# A nanobody against a HEAT repeat domain-containing protein

The target is a HEAT repeat domain-containing protein from a Lachnospiraceae bacterium.

Target sequence: MNLSKDLFLRYFSNKITQNELYVSIGVNDIEFEHFLLTELIHAYKQEDAEMIEYLIFTIFLAEEKLNIASFLDILNKLILCRWHKKHEDIALLLQKIRISESVEYLYKAVFLKPAYLEWDDNYAFEKKCIHAIAKCGNQEAVDKLKLLATNKNKIIRLCAEQQLQKVQNSIYL

Starting nanobody, numbered sequentially: DVQLVESGGGLVQPGGSLRLSCAASESIRSIFLIAWYRQGPGEQRELVAVIYQSGFTRYADSVKGRFTISRDNAKNMVYLLMSNLRPEDTAVYYCNRDTSGPWGQGTQVTVSS

Structure prediction before any mutation:
Amino acid sequence: MNLSKDLFLRYFSNKITQNELYVSIGVNDIEFEHFLLTELIHAYKQEDAEMIEYLIFTIFLAEEKLNIASFLDILNKLILCRWHKKHEDIALLLQKIRISESVEYLYKAVFLKPAYLEWDDNYAFEKKCIHAIAKCGNQEAVDKLKLLATNKNKIIRLCAEQQLQKVQNSIYL
Amino acid sequence: DVQLVESGGGLVQPGGSLRLSCAASESIRSIFLIAWYRQGPGEQRELVAVIYQSGFTRYADSVKGRFTISRDNAKNMVYLLMSNLRPEDTAVYYCNRDTSGPWGQGTQVTVSS
Repeated sequence: MNLSKDLFLRYFSNKITQNELYVSIGVNDIEFEHFLLTELIHAYKQEDAEMIEYLIFTIFLAEEKLNIASFLDILNKLILCRWHKKHEDIALLLQKIRISESVEYLYKAVFLKPAYLEWDDNYAFEKKCIHAIAKCGNQEAVDKLKLLATNKNKIIRLCAEQQLQKVQNSIYL
Repeated sequence: DVQLVESGGGLVQPGGSLRLSCAASESIRSIFLIAWYRQGPGEQRELVAVIYQSGFTRYADSVKGRFTISRDNAKNMVYLLMSNLRPEDTAVYYCNRDTSGPWGQGTQVTVSS
């Protein structure tokens, strides 16, 4: 186990505080954000699903100290990777970021069908992607929602129709 | 593997300006981030500024409002424009990318009256 994983395991298990984590890695808030981002990029390149899990959880735990828009580019890549199990959490983060560059990635993610989610009859991941697209609220988001509103799957189609209506009502208001 | 070479350092008076360059051997378009770091005499290397693939930027508090990071994907260049320089900005400046890799030689910036 490398030092980074052991450190995060202790943090997750409440064996060290966030301040103790900062002291251990010798960083302030922006350096901590930069550290998390570089570790996430490294885990992406190594296809390290375990480290993705730790790092995504850490982003939620420390969200108030982070500018989560800094994670936009790596999260857009990760949501299309089939080898980890954090797709729903990444969709939620992208919804909070609300930057339109994610729309194409979120649209593709609706069709990804990761193996660990194939049994989900509620399509929770796909719904989260559709909600995140709608939050971007731009013309590309409207166009993608229109395409999804013609989807053969009733749950996806209904979710897209509802979100499209919300986005279009907001534009006219 | 992308190699990054720093240049543009020099001696400058307090309040002066300087532009550092980070030249990449290959395309930087797909690189998630490139950052500038600095290391002063007897100090640890510290983060100065970051530019992301999307063009978004982040700055250390000590340089906000004085430094501007930018990238030119067509020329495979990243720049650090330093304005209103202070003696405490004296350091060797390094650029590096989103992965663990060897540090370059850096470029010396000296702010001296």

Every structure and binding outcome here is a computed prediction, and nothing was measured.

## CDR1 and CDR2 around target D73

Q: Binder F32 lies against target I41, Y44, D73, I74 and K77, and binder Q53 touches D73, hydrogen-bonding to it through the backbone. Is F32K with Q53N a favourable change?

A: No, it is predicted to be highly unfavourable. No reliable pose emerges. Lysine may suit this partly hydrophobic patch poorly, especially near target K77, but the two mutations cannot be separated.

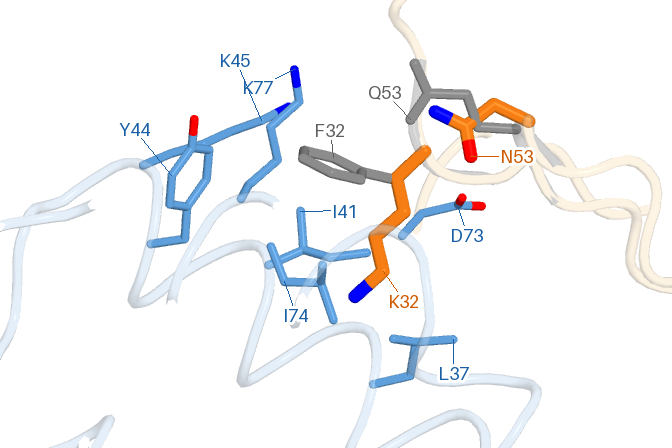
F32K and Q53N laid onto the parent's pose near target I41, Y44 and D73, with old side chains gray, new ones orange and target residues blue. Only one of the repeated predictions is pictured each time, with dashes for its possible hydrogen bonds; a bond that most other predictions lack is treated as absent in the text.

Q: Binder Y52 rests against target L37 and S70, S54 makes a backbone hydrogen bond to target D73, and R58 touches target I30 and forms a salt bridge with E33. How do Y52S, S54G and R58G alter the interaction?

A: The modelled interaction is greatly diminished. The nanobody sits differently, with S52 grazing target L9, G58 grazing target S13 and G54 making no lasting contact. Shrinking all three probably removes too many anchors.

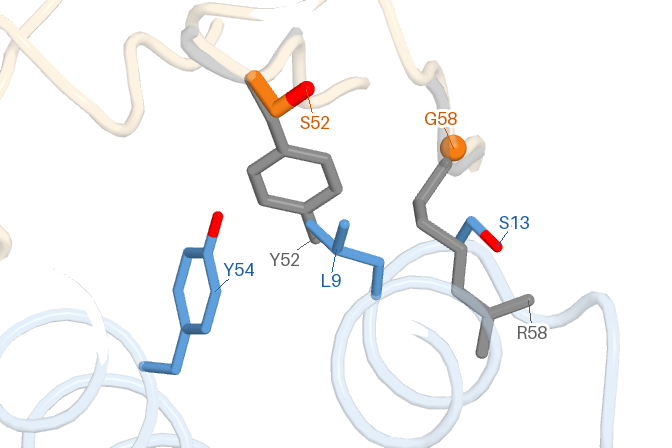
Y52S and R58G near target L9, S13 and Y54, with the old binder laid onto the new pose.

Q: Binder Q53 contacts target D73, while G101 has no steady partner. After Q53L and G101D, how well does the nanobody bind?

A: Less well than the parent sequence, by prediction. L53 keeps the same contacts and D101 gains none, so the contacts do not explain the decline.

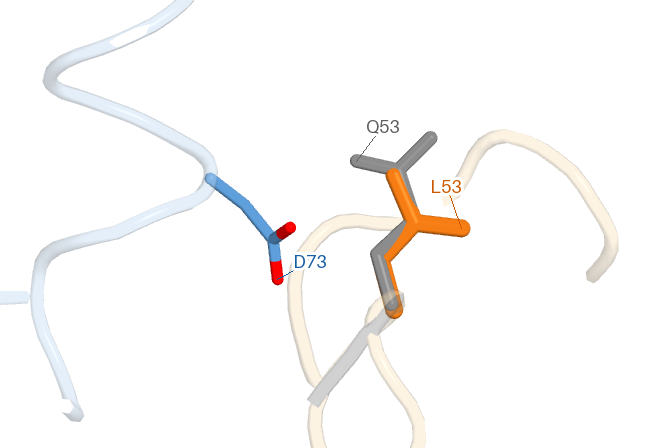
Q53L beside target D73.

Q: Binder I31 has no regular contact, and F56 covers target N67, A69 and S70. What is the effect of I31V and F56I on recognition?

A: Predicted recognition improves, and both mutations enter the parent sequence. V31 remains out of contact, and I56 touches only target A69. A compact side chain may fit better here, although either mutation could be responsible.

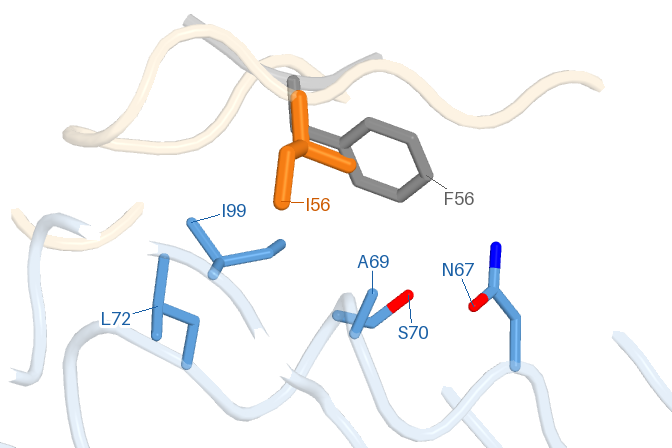
F56I near target N67, A69, S70 and L72.

Q: In this parent sequence, binder Y52 touches target L37 and hydrogen-bonds to S70, while binder S54 bonds to target D73 through backbone and side chain. What do Y52Q and S54D do to binding?

A: They sharply weaken predicted binding, leaving no dependable pose. A plausible cause is that the new aspartate repels target D73, where serine could donate a hydrogen bond.

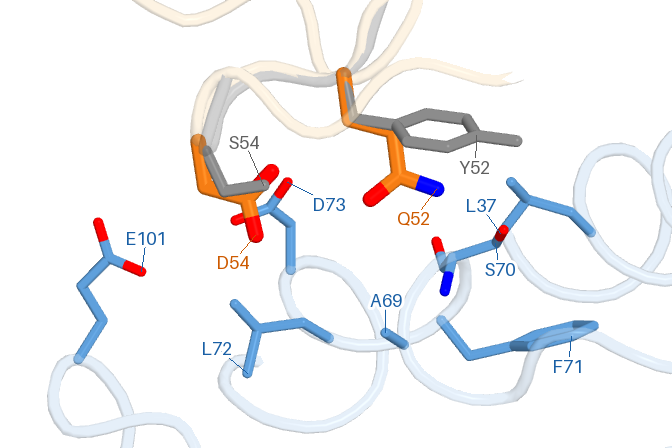
Y52Q and S54D laid onto the parent's pose near target L37, S70 and D73.

## CDR3 and the patch around target I41

Q: Binder Q53 meets target D73, and S100 has no stable contact. Does the design with Q53M and S100R represent an improvement?

A: Yes, a predicted improvement, and both mutations are kept. M53 preserves the D73 contacts, while R100 forms a salt bridge with target E39 and leans on H42. Binder D98 loses target I41 and its salt bridge with K45, and binder T99 also leaves K45. The new charge pair may outweigh these losses, though methionine could contribute too.

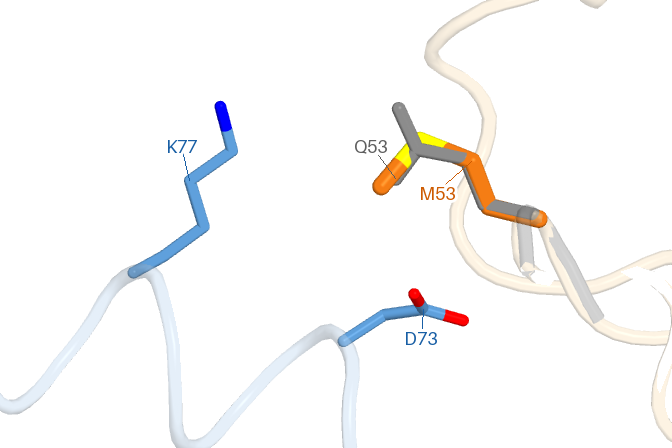
Q53M near target D73 and K77.

Q: Binder F32 occupies the patch around target I41 and I74, and Y52 meets target L37 and S70. Is F32L with Y52D favourable?

A: No, the prediction is strongly unfavourable, with no trustworthy complex. Leucine conserves hydrophobic character, so the likelier problem is another negative charge near target D73.

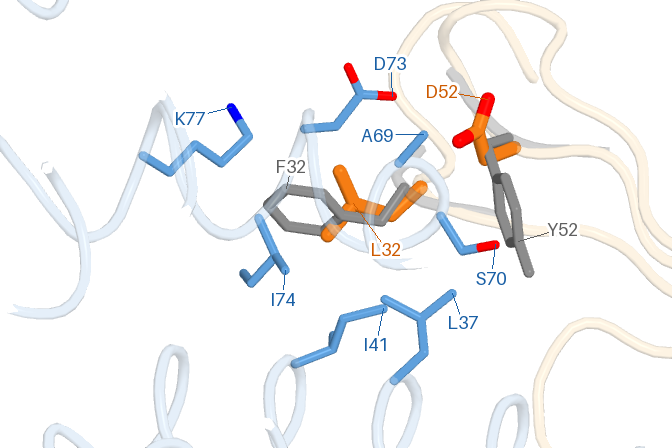
F32L and Y52D near target L37, I41, S70 and D73.

Q: Binder F32 contacts that same patch, and R100 reaches target E39 and H42. How do F32T and R100I alter the interaction?

A: The computed interaction is much diminished, and no clear pose remains. Threonine may be too small and polar for the patch, and isoleucine cannot form a salt bridge.

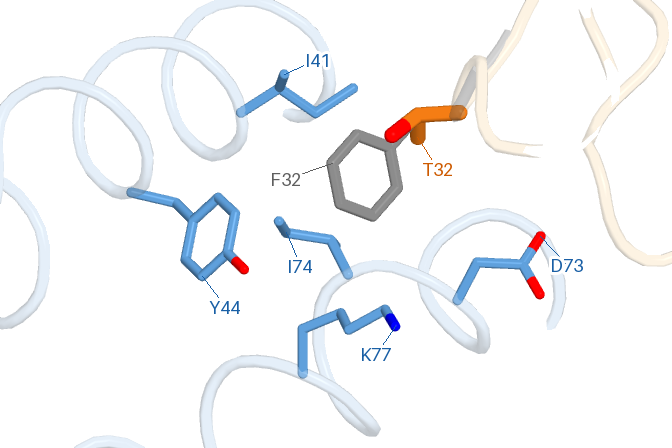
F32T laid onto the parent's pose near target I41, Y44 and I74.

## CDR2 between target E33 and S70

Q: Binder Y52 contacts target L37 and S70, Y59 brushes target I30, and R97 sits near the similarly charged target K45. After Y52W, Y59R and R97S, how well does the nanobody bind?

A: Probably far less well, as the model cannot place it with confidence. Tryptophan may crowd the site, masking any benefit from removing the charge near K45.

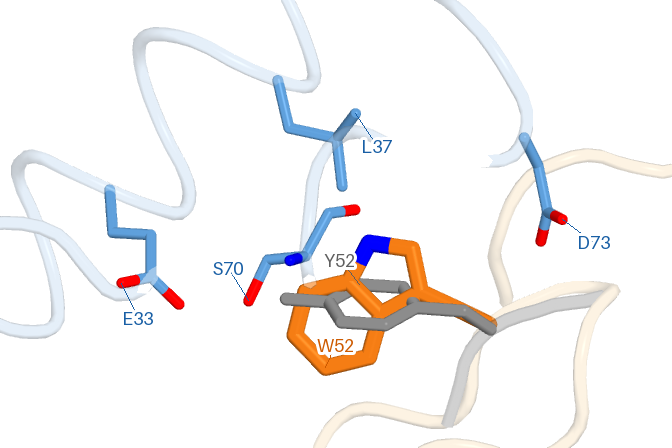
Y52W near target E33, L37, S70 and D73.

Q: Binder Y52 hydrogen-bonds to target S70, and binder S54 to target D73. How do Y52H and S54T affect recognition?

A: Predicted recognition suffers badly, with no settled pose. Both substitutions look conservative, but histidine has a shorter reach than tyrosine, and threonine's extra methyl might disturb the bonds to D73.

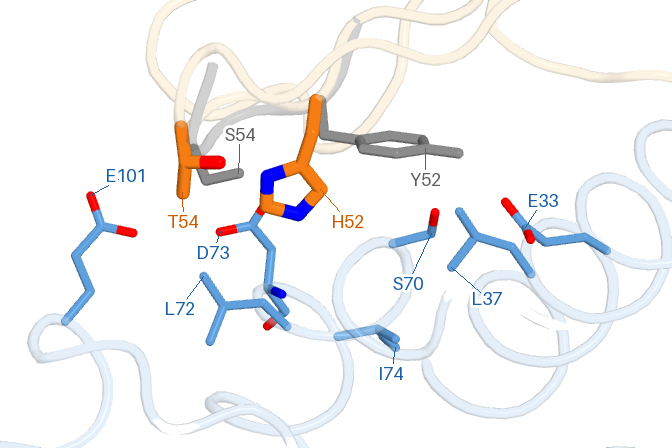
Y52H and S54T laid onto the parent's pose near target L37, S70 and D73.

Q: Binder Y52 lies against target L37 and S70, while R58 touches target I30 and N67 and pairs with E33. What do Y52M and R58I do to binding?

A: They greatly weaken computed binding, and no credible pose appears. Neither new side chain can reproduce its predecessor's polar contact, which may explain the result.

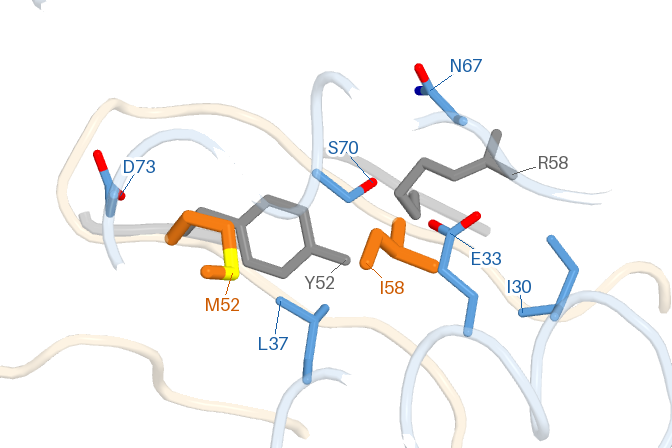
Y52M and R58I near target E33, L37, N67 and S70.

Q: Binder Y52 bonds to target S70, and R58 and R100 pair with target E33 and E39 respectively. Is the design with Y52R, R58Y and R100F an improvement?

A: No, it is a large predicted regression, with an uncertain pose. Both salt bridges become impossible, and an arginine at 52 apparently does not compensate.

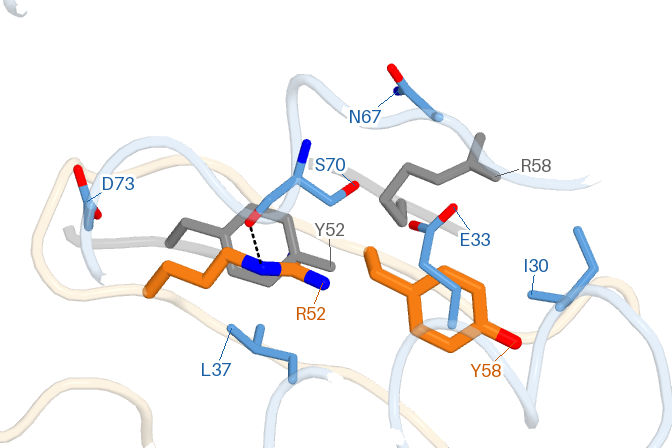
Y52R and R58Y near target E33, L37, N67 and S70.

## The interface from target H34 to D73

Q: Binder F32 covers the patch around target I41, V50 rests against target H34, and Y52 contacts target L37 and S70. Are F32L, V50A and Y52T favourable together?

A: Yes, they are predicted to be favourable, and all three join the parent sequence. L32 keeps phenylalanine's partners, A50 only skims target H34, and T52 hydrogen-bonds to target D73. Binder L47 gains a backbone hydrogen bond to target E31, and binder I56 reaches target L72. The smaller side chains may let the nanobody settle closer, though none can be credited alone. Since L32 is accommodated here, aspartate looks more suspect in the earlier F32L and Y52D design.

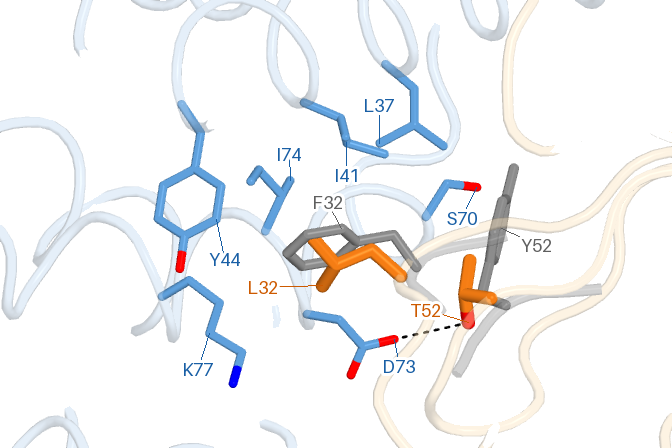
F32L and Y52T near target L37, I41, S70 and D73.

Q: Binder M53 contacts target D73, and I56 sits against target A69 and L72. How do M53Q and I56L alter the interaction?

A: The predicted interaction is diminished. Q53 retains the D73 contacts, but L56 touches target A69 and S70 instead of reaching L72, and binder L47 loses its bond to target E31. Leucine's different branching may shift the fit, although the return to glutamine could also matter.

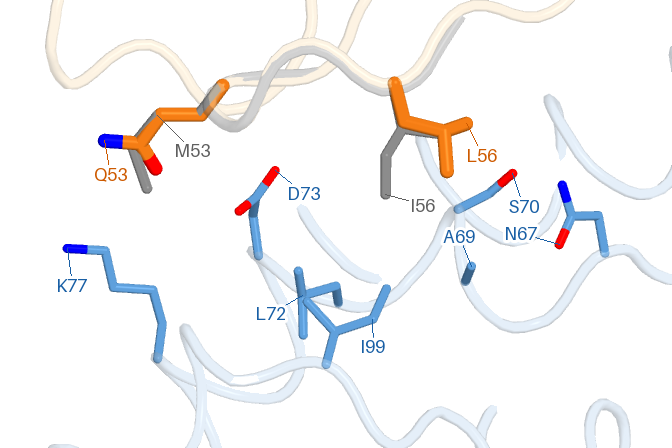
I56L and M53Q near target A69, S70, L72 and D73.

Q: Binder R58 pairs with target E33 and touches N67, while R100 pairs with target E39 and touches H42. After R58W and R100Y, how well does the nanobody bind?

A: Much less well, according to the model, which finds no convincing pose. Neutral aromatic rings presumably cannot replace the two salt bridges.

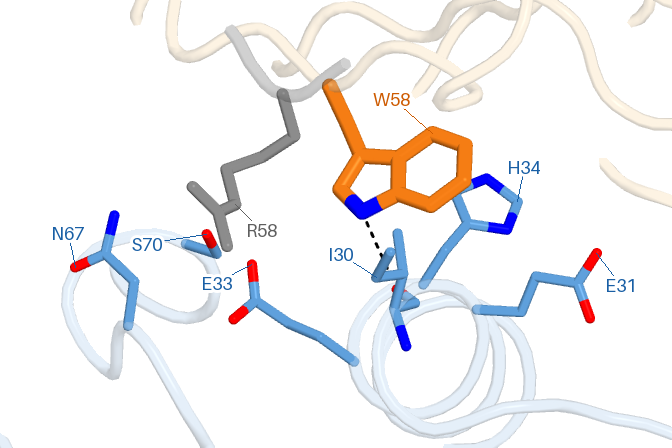
R58W near target I30, E33 and N67.

## The whole interface

The best design carries I31V, F32L, V50A, Y52T, Q53M, F56I and S100R. Its modelled interface is confident, and it is predicted to bind far better than the starting nanobody.

Final sequence: DVQLVESGGGLVQPGGSLRLSCAASESIRSVLLIAWYRQGPGEQRELVAAITMSGITRYADSVKGRFTISRDNAKNMVYLLMSNLRPEDTAVYYCNRDTRGPWGQGTQVTVSS

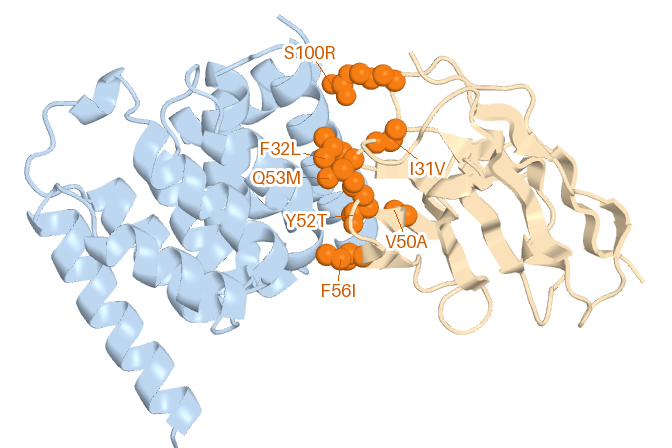
The final complex, with the target pale blue, the binder pale orange and side chains that differ from the start as orange spheres.

The predictions favour a hydrophobic side chain, leucine or phenylalanine, at binder position 32, against target I41, Y44 and I74. Binder L33, Y37 and L47, never varied, surround target H34. Target D73 is a hub, accepting hydrogen bonds from binder T52 and S54 and from the backbone at 53 and 54. Methionine at 53 and isoleucine at 56, the latter against target A69 and L72, complete that region. Arginines at 58 and 100 match target E33 and E39.

The predictions disfavour designs with acidic residues near target D73, lysine or threonine at binder position 32, or either arginine replaced. Position 52 appears selective: tyrosine gave way successfully only to threonine, alongside F32L and V50A. Because mutations always came in groups, each of these preferences is an inference.